The target was a FAS1-like dehydratase domain-containing protein from Actinomycetota.

Target sequence: MVREVGYAFPPSTFEVTAARVEEFVLALGVAPEDGWVARDGAPVPQGFLMYVTTYGAHPVHDAMEIDFMKAMYGGAEVELHAPVHVGDVLDVQPVVSDVRTKTGRNGTLTFVELTTDYTASDGTLAVRERSTTIQRG

Starting minibinder sequence: MVLKLKFDLAKFPSKTPETVVKVYWAMMRLLVKGLTEKEFKENVDIEHDVETDEDGEEYLVVVFVVHN

Folding the sequences together gives this model.
């Protein structure tokens, strides 16, 4: 079911633990001399959140009950507003920010844009992601 | 597929296109098993610029266009 523009999905939290960051850093194969150490308070590589949200289990996908076999990923715009650090707990708030429909001889395509804000506990917006999914029907 | 990354330069003053591309390439190696640097360069076009919004805030913008 496609939600209307302005619909706010249930919020969730994402804890930036040293273990999660270490796993990502080790997978990247970054040289130790580059200072990527997964300790409390350390800055997190900018790709970590994008890796978790774009290519992993995105929390909003479960809430939307998206059939990934039928949905297409249309791309993303990711705004990095502030650094994230190991130990942060981010509030994750997805919102439907645009819905467009295109109908032709081959049926209807629905373009759903989600704007997802990742907010630090002190209220600082760290990341804003605008992603598009394309659904048949 | 288009991936567009925007960094608020007031908060990321030392960010350069080169560092963004390095991290993205490293991330793609993680996500795409067996991807070589040659394959990455052949299938991903990279553009970058500095953009200014209505409030005068400057952003480093790096765009990755991924081809089939």
């Amino acid at each position: 079911m496609v939600r209307e523009v302005g619909y706010a999905f249930p919020p969730s939290t994402f804890e930036v633990t040293a273990a999660r960051v270490e796993e990502f850093v080790l997978a990247l194969g970054v040289a130790p001399e580059d200072g990527w150490v997964a300790r409390d308070g350390a800055p997190v590589p900018q790709g970590f959140l994008m890796y978790v949200t774009t290519y992993g289990a995105h929390p909003v996908h479960d809430a939307m009950e998206i059939d990934f076999m039928k949905a297409m990923y249309g791309g993303a715009e990711v705004e990095l507003h502030a650094p994230v650090h190991v130990g942060d707990v981010l509030d994750v708030q997805p919102v439907v920010s645009d819905v467009r429909t295109k109908t032709g001889r081959n049926g209807t395509l629905t373009f759903v844009e989600l704007t997802t804000d990742y907010t630090a506990s002190d209220g600082t917006l760290a990341v804003r992601e605008r992603s598009t999914t394309i659904q048949r029907g | 597929m288009v991936l567009k990354l925007k960094f608020d330069l007031a908060k990321f003053p030392s960010k350069t296109p080169e560092t963004v591309v390095k991290v993205y390439w490293a991330m793609m190696r993680l996500l795409v098993k067996g991807l070589t640097e040659k394959e990455f360069k052949e299938n991903v076009d990279i553009e970058h610029d500095v953009e200014t919004d209505e409030d005068g805030e400057e952003y480093l913008v790096v765009v990755f266009v991924v081809h089939n």

All structures and effects on binding described here were predicted by computation, and none was measured in a laboratory.

## Trial 1: V20N

V20N, in the binder's first helix, was predicted to diminish binding sharply relative to the starting design. The valine had only grazed target Q46, yet the asparagine variant could not be placed reliably on the target. So slight a contact does not explain the loss, although a polar residue with low helix propensity may have disturbed the binder's own packing.

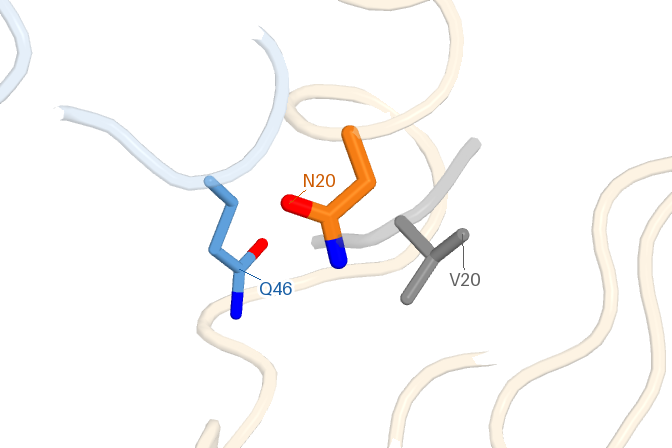
V20N is shown beside target Q46, with the old side chain in gray, the new one in orange and the target residue in blue. Each close-up shows one of several predicted models, with close polar atoms joined by dashes; the description keeps to bonds found in a majority of the models.

## Trial 2: F7H

With F7H, in the binder's first strand, the modelled interface deteriorated severely. The phenylalanine had rested against target Q46 and L80, whereas histidine gave no dependable binding mode. Its smaller, more polar ring was probably a poor partner for the hydrophobic side chain of L80.

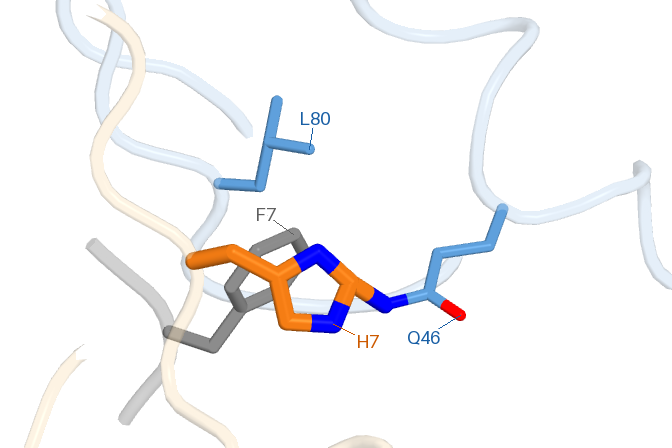
F7H is shown with target Q46 and L80.

## Trial 3: P13K

P13K, in the loop following the binder's first strand, was predicted to be strongly deleterious. The proline had made no consistent contact with the target, so contacts do not explain why the variant's placement became uncertain. Proline restricts the backbone and may have held the loop in a useful shape.

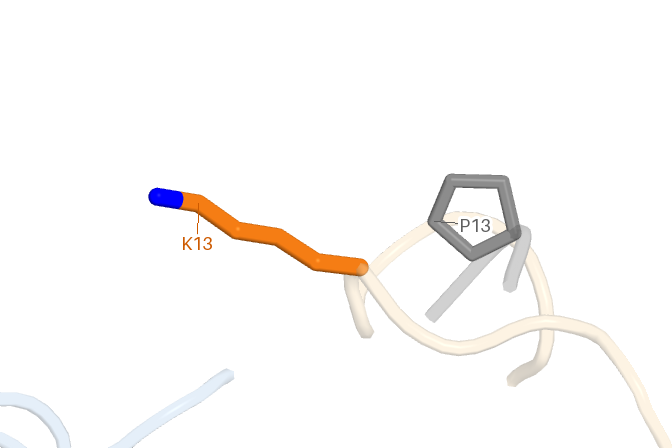
P13K is shown with the variant laid onto the earlier design's pose and no target residue near enough to draw.

## Trial 4: L30I

The helix replacement L30I was predicted to be neutral, and the starting design remained the running best. Leucine had touched target F24, A27 and Y51, while isoleucine kept only A27. Binder L31 also lost target Y51, and binder K15 gained packing against target Q46. The contacts do not make clear why the thinner helix packing was tolerated, though the side chain's size and hydrophobicity were conserved.

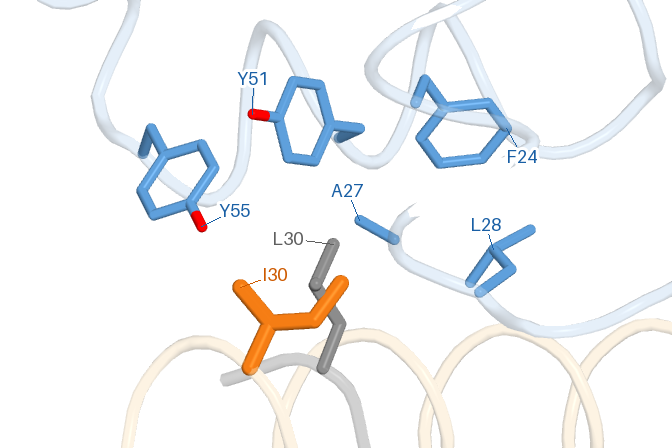
L30I is shown among target F24, A27, L28, Y51 and Y55.

## Trial 5: V23E

V23E, also in the binder's helix, was predicted to boost binding greatly and was carried forward in the running best. Valine had leaned on target Q46. The longer glutamate lay against target F24, L28 and G47 and formed a hydrogen bond to the G47 backbone. Elsewhere, binder A26 gained target F24 and A27, and binder F12 gained Q46, although binder K15 lost its hydrogen bond to Q46. Glutamate probably suited this site because its methylene groups could cover hydrophobic surface while its carboxylate reached a backbone amide.

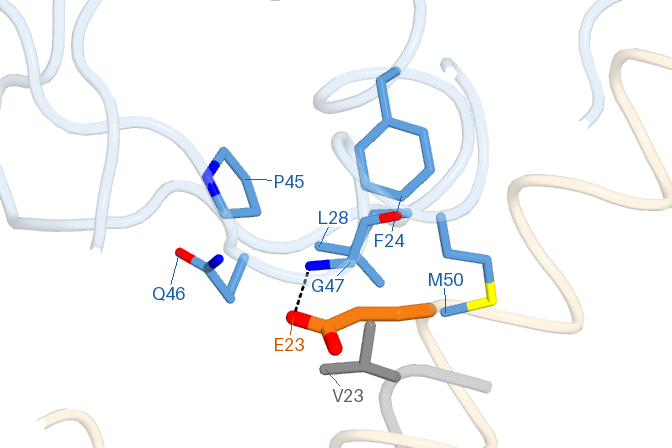
V23E is shown with target F24, L28, P45, Q46, G47 and M50.

## Trial 6: M1Y

The variant with M1Y, at the start of the binder's first strand, was predicted to bind worse than the running best. Methionine had contacted target Y73 and G75, and tyrosine kept G75 but traded Y73 for M72. Packing on target Q46 also passed from binder F7 to K15. A flexible chain may have fitted beside Y73 more easily than a rigid ring.

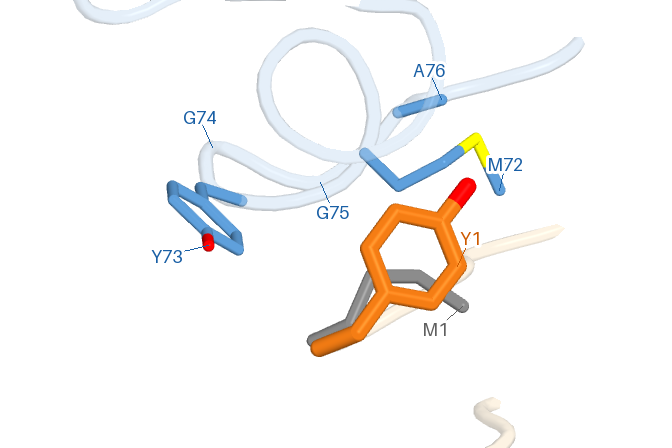
M1Y is shown alongside target M72, Y73, G74, G75 and A76.

## Trial 7: L31Q

L31Q, late in the binder's helix, was predicted to destabilize the complex. Leucine had sat against target Y51 and Y55, but glutamine retained only Y55. The likely cost was the exchange of a hydrophobic tip, well suited to aromatic rings, for an amide that needs water or hydrogen-bond partners.

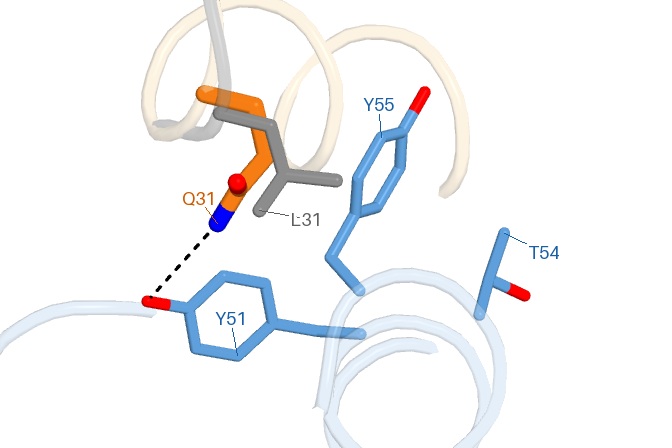
L31Q is shown with target Y51, T54 and Y55.

## Trial 8: K6Y

K6Y, in the binder's first strand, made the modelled interface deteriorate drastically. Lysine had lain along target E77 and E79 and formed a salt bridge with E77, while its backbone hydrogen-bonded to target V78 and L80. The tyrosine variant had no well-defined position on the target. Since tyrosine can in principle make the same backbone bonds, the probable cause was the loss of positive charge beside the glutamates, perhaps compounded by the ring's bulk.

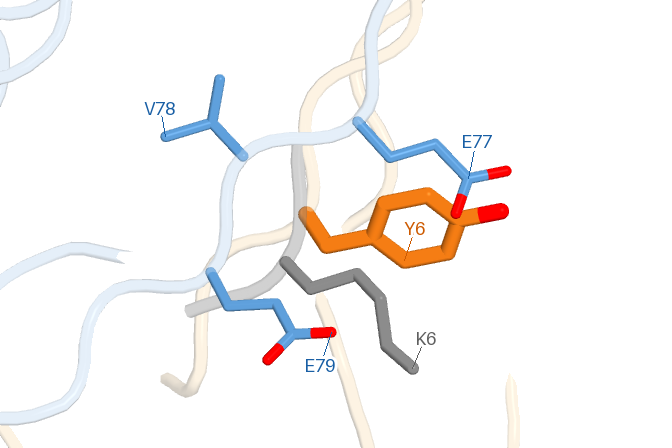
K6Y is shown opposite target E77, V78 and E79.

## Trial 9: F7S

The strand replacement F7S was predicted to diminish binding. Serine still touched target L80 but lost the phenylalanine's contact with Q46. New packing of binder L5 on target L80, binder K15 on target Q46 and binder L31 on target T54 did not compensate. Together with F7H, this suggested a preference for a large nonpolar side chain. Serine was tried with V23E present and histidine without it, so their penalties were not directly comparable.

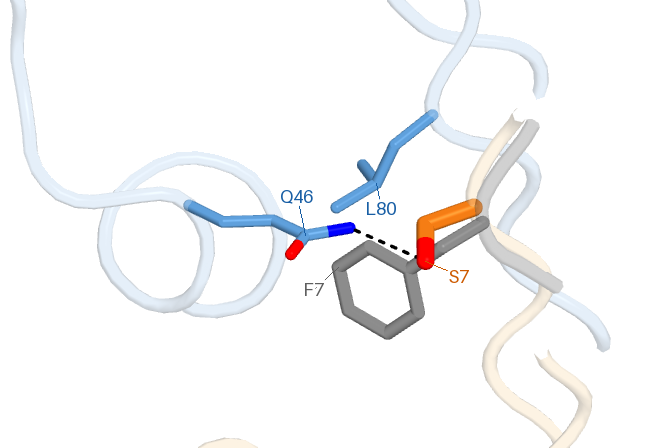
F7S is shown next to target Q46 and L80.

## Trial 10: E23T

E23T, in the binder's helix, was predicted to destabilize the complex severely. It removed the glutamate that had packed against target F24, L28 and G47 and bonded to the G47 backbone, and no trustworthy arrangement of the complex emerged. Like the original valine, threonine is short and beta-branched, so both probably lacked the necessary reach. A polar hydroxyl did not appear to substitute for it.

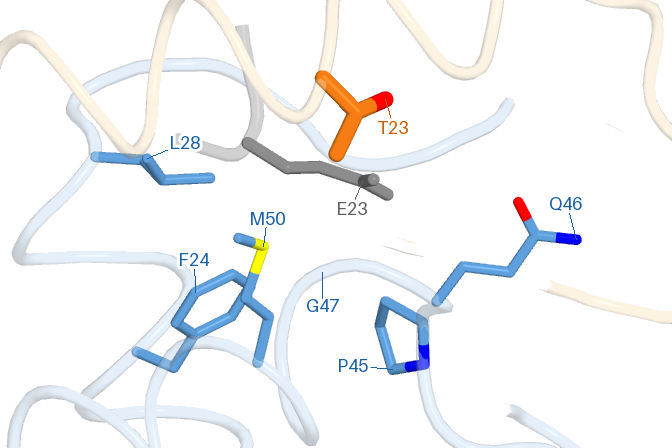
Binder E23T is shown among target F24, L28, P45, Q46, G47 and M50.

## Trial 11: Y24F

Y24F, which removed a hydroxyl from the binder's helix, was predicted to be deleterious. Both rings touched target M50, so the direct contact does not explain the result. Elsewhere, binder L31 lost target Y51, and binder K15 took the place of F7 against target Q46. The hydroxyl may have helped to position the helix indirectly.

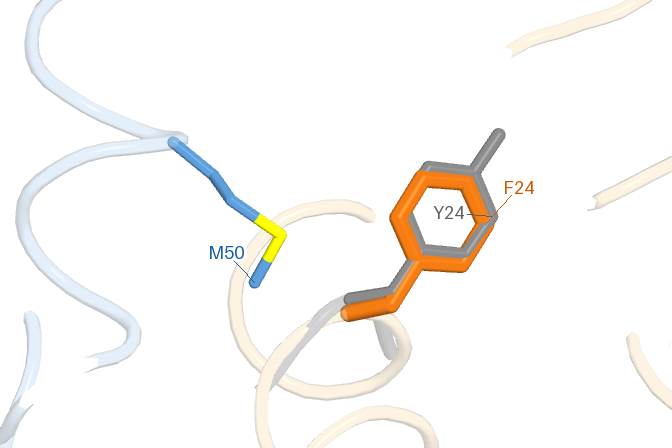
Binder Y24F is shown with target M50.

## Trial 12: L30F

With L30F in its helix, the binder was predicted to bind worse. In the running best, leucine had met target E23, F24, A27 and Y51. Phenylalanine kept A27 and Y51 and added L28, but gave up the others. Binder A26 also lost target F24 and A27, and binder R29 lost its hydrogen bond to the A27 backbone. Given the neutral isoleucine earlier, the site seemed to accept a leucine-sized group, whereas a larger ring may have shifted the helix.

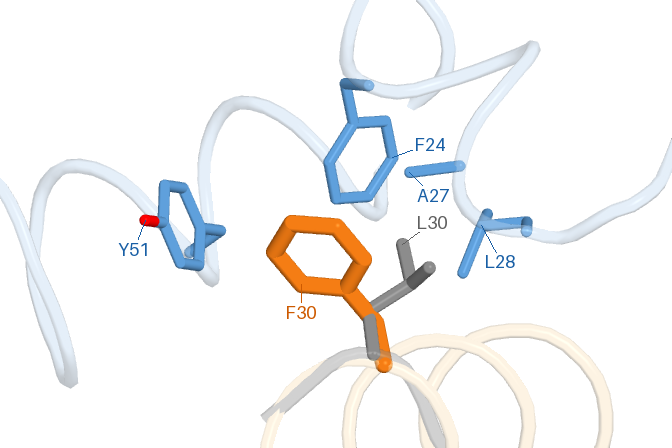
L30F is shown with target F24, A27, L28 and Y51, with the old binder laid onto the new pose.

## Trial 13: Y59W

Y59W, in the binder's third strand, was predicted to stabilize the complex and joined V23E in the running best. Tyrosine had only brushed target H81, whereas tryptophan settled against both E79 and H81. Binder K6 gained a salt bridge with target E79, binder L31 reached target T54, and packing on target Q46 moved from binder F7 to K15. The broader indole probably covered surface that tyrosine could scarcely reach.

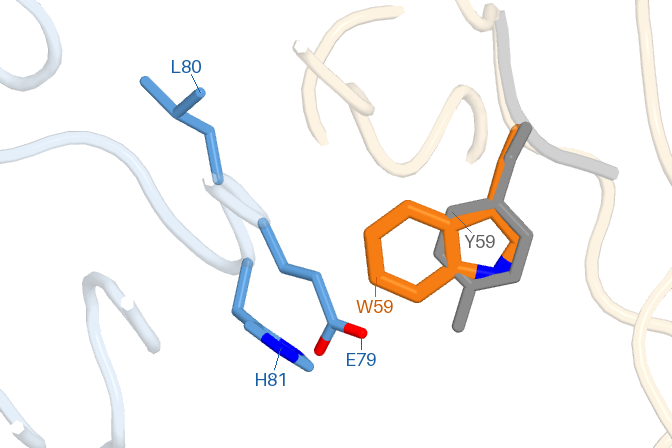
Y59W is shown beside target E79, L80 and H81.

## Trial 14: F12K

The binder loop replacement F12K was predicted to be highly deleterious. Phenylalanine had nestled among target Q46, L80, H81, A82 and P83, and with lysine the binder could no longer be positioned with confidence. The ring probably anchored this end of the interface, where a charged group would be costly to bury against leucine, alanine and proline.

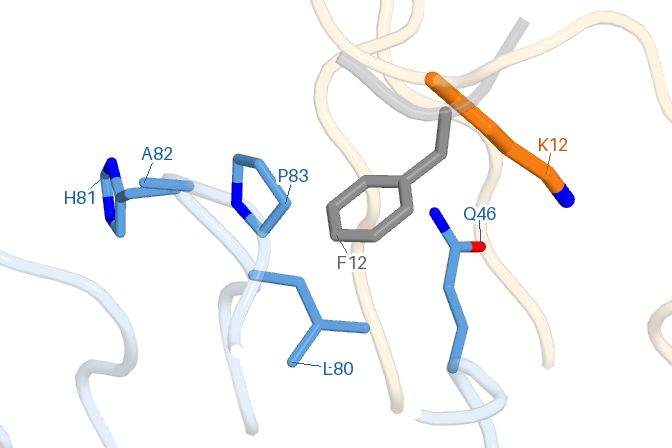
F12K is shown with target Q46, L80, H81, A82 and P83.

## Trial 15: L5Y

With L5Y, in the binder's first strand, the modelled interface improved, and the replacement entered the running best. Tyrosine preserved leucine's contacts with target M50 and V78 and extended to L80. Binder F7 and V20 both gained target M50, and binder L3 gained target G75, while binder K6 lost its salt bridge with target E79. Fuller hydrophobic packing around M50 and L80 apparently outweighed that loss.

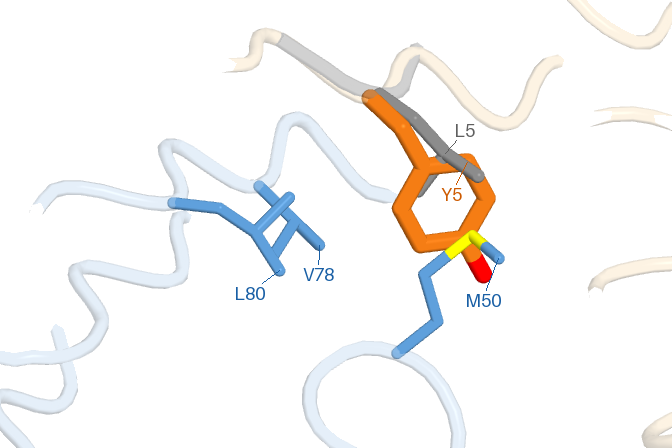
L5Y is shown against target M50, V78 and L80.

## Trial 16: K15A

K15A, in the loop before the binder's helix, was predicted to be neutral and was not carried forward. The lysine's packing against target Q46 gave way to a hydrogen bond from the alanine backbone. Q46 also gained packing from binder F7 and hydrogen bonds from binder T19 and E23, while binder Y5 lost target L80. The lysine side chain seemed dispensable, perhaps because its neighbors could engage Q46 instead.

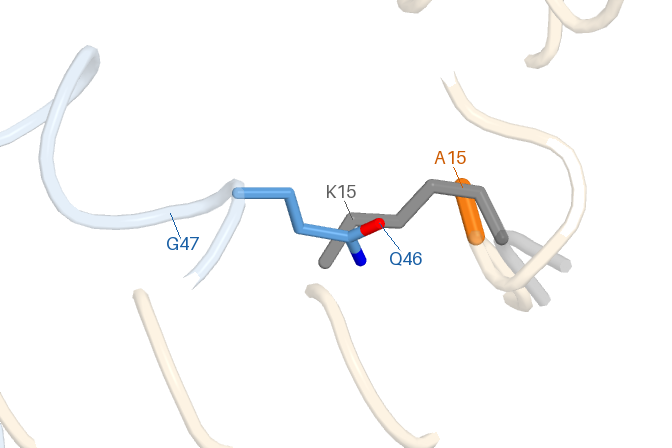
K15A is shown near target Q46 and G47.

## The overall best design

The best design was that of trial 15, carrying L5Y+V23E+Y59W. It was predicted to bind far better than the starting design, and its interface was modelled with confidence.

Final sequence: MVLKYKFDLAKFPSKTPETVVKEYWAMMRLLVKGLTEKEFKENVDIEHDVETDEDGEEWLVVVFVVHN

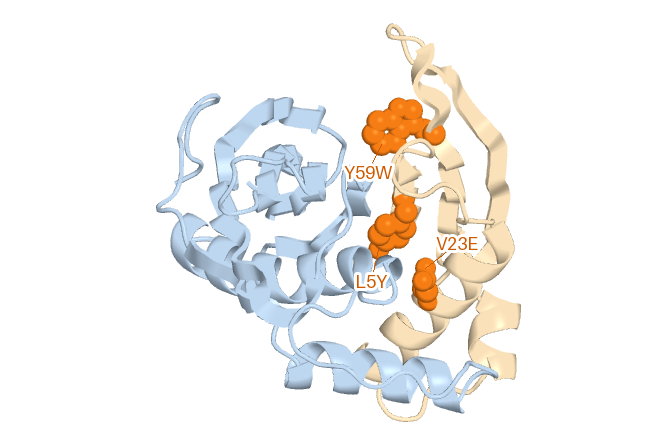
The final complex is shown with the target in pale blue, the binder in pale orange and the side chains of L5Y+V23E+Y59W as orange spheres.

## What the predictions favored

The predictions favored a binder strand paired with the target's strand, with the backbones of binder V2, K4, K6 and D8 hydrogen-bonded along target A76, V78 and L80. On that strand, the preferred side chains were a flexible methionine at position 1, a positive lysine at 6 facing target E77 and E79, and large aromatics, Y5 and F7, over target M50 and L80. Nearby, binder F12 supplied a hydrophobic ring for the target's L80 to P83 stretch, and binder W59 covered target E79 and H81.

On the binder's helix, the largest predicted gain came from glutamate at position 23, which reached the backbone of target G47. Nonpolar binder A26, M27, L30 and L31 covered the helical surface around target F24, A27, M50 and Y51. Isoleucine at binder position 30 and alanine at loop position 15 were tolerated.

The predictions disfavored polar replacements at binder positions 7, 12, 20 and 31, a short branched residue at 23, and aromatic rings at 1, 6 and 30. They also favored keeping binder P13 and the hydroxyl of Y24, whose value was not evident from their contacts with the target.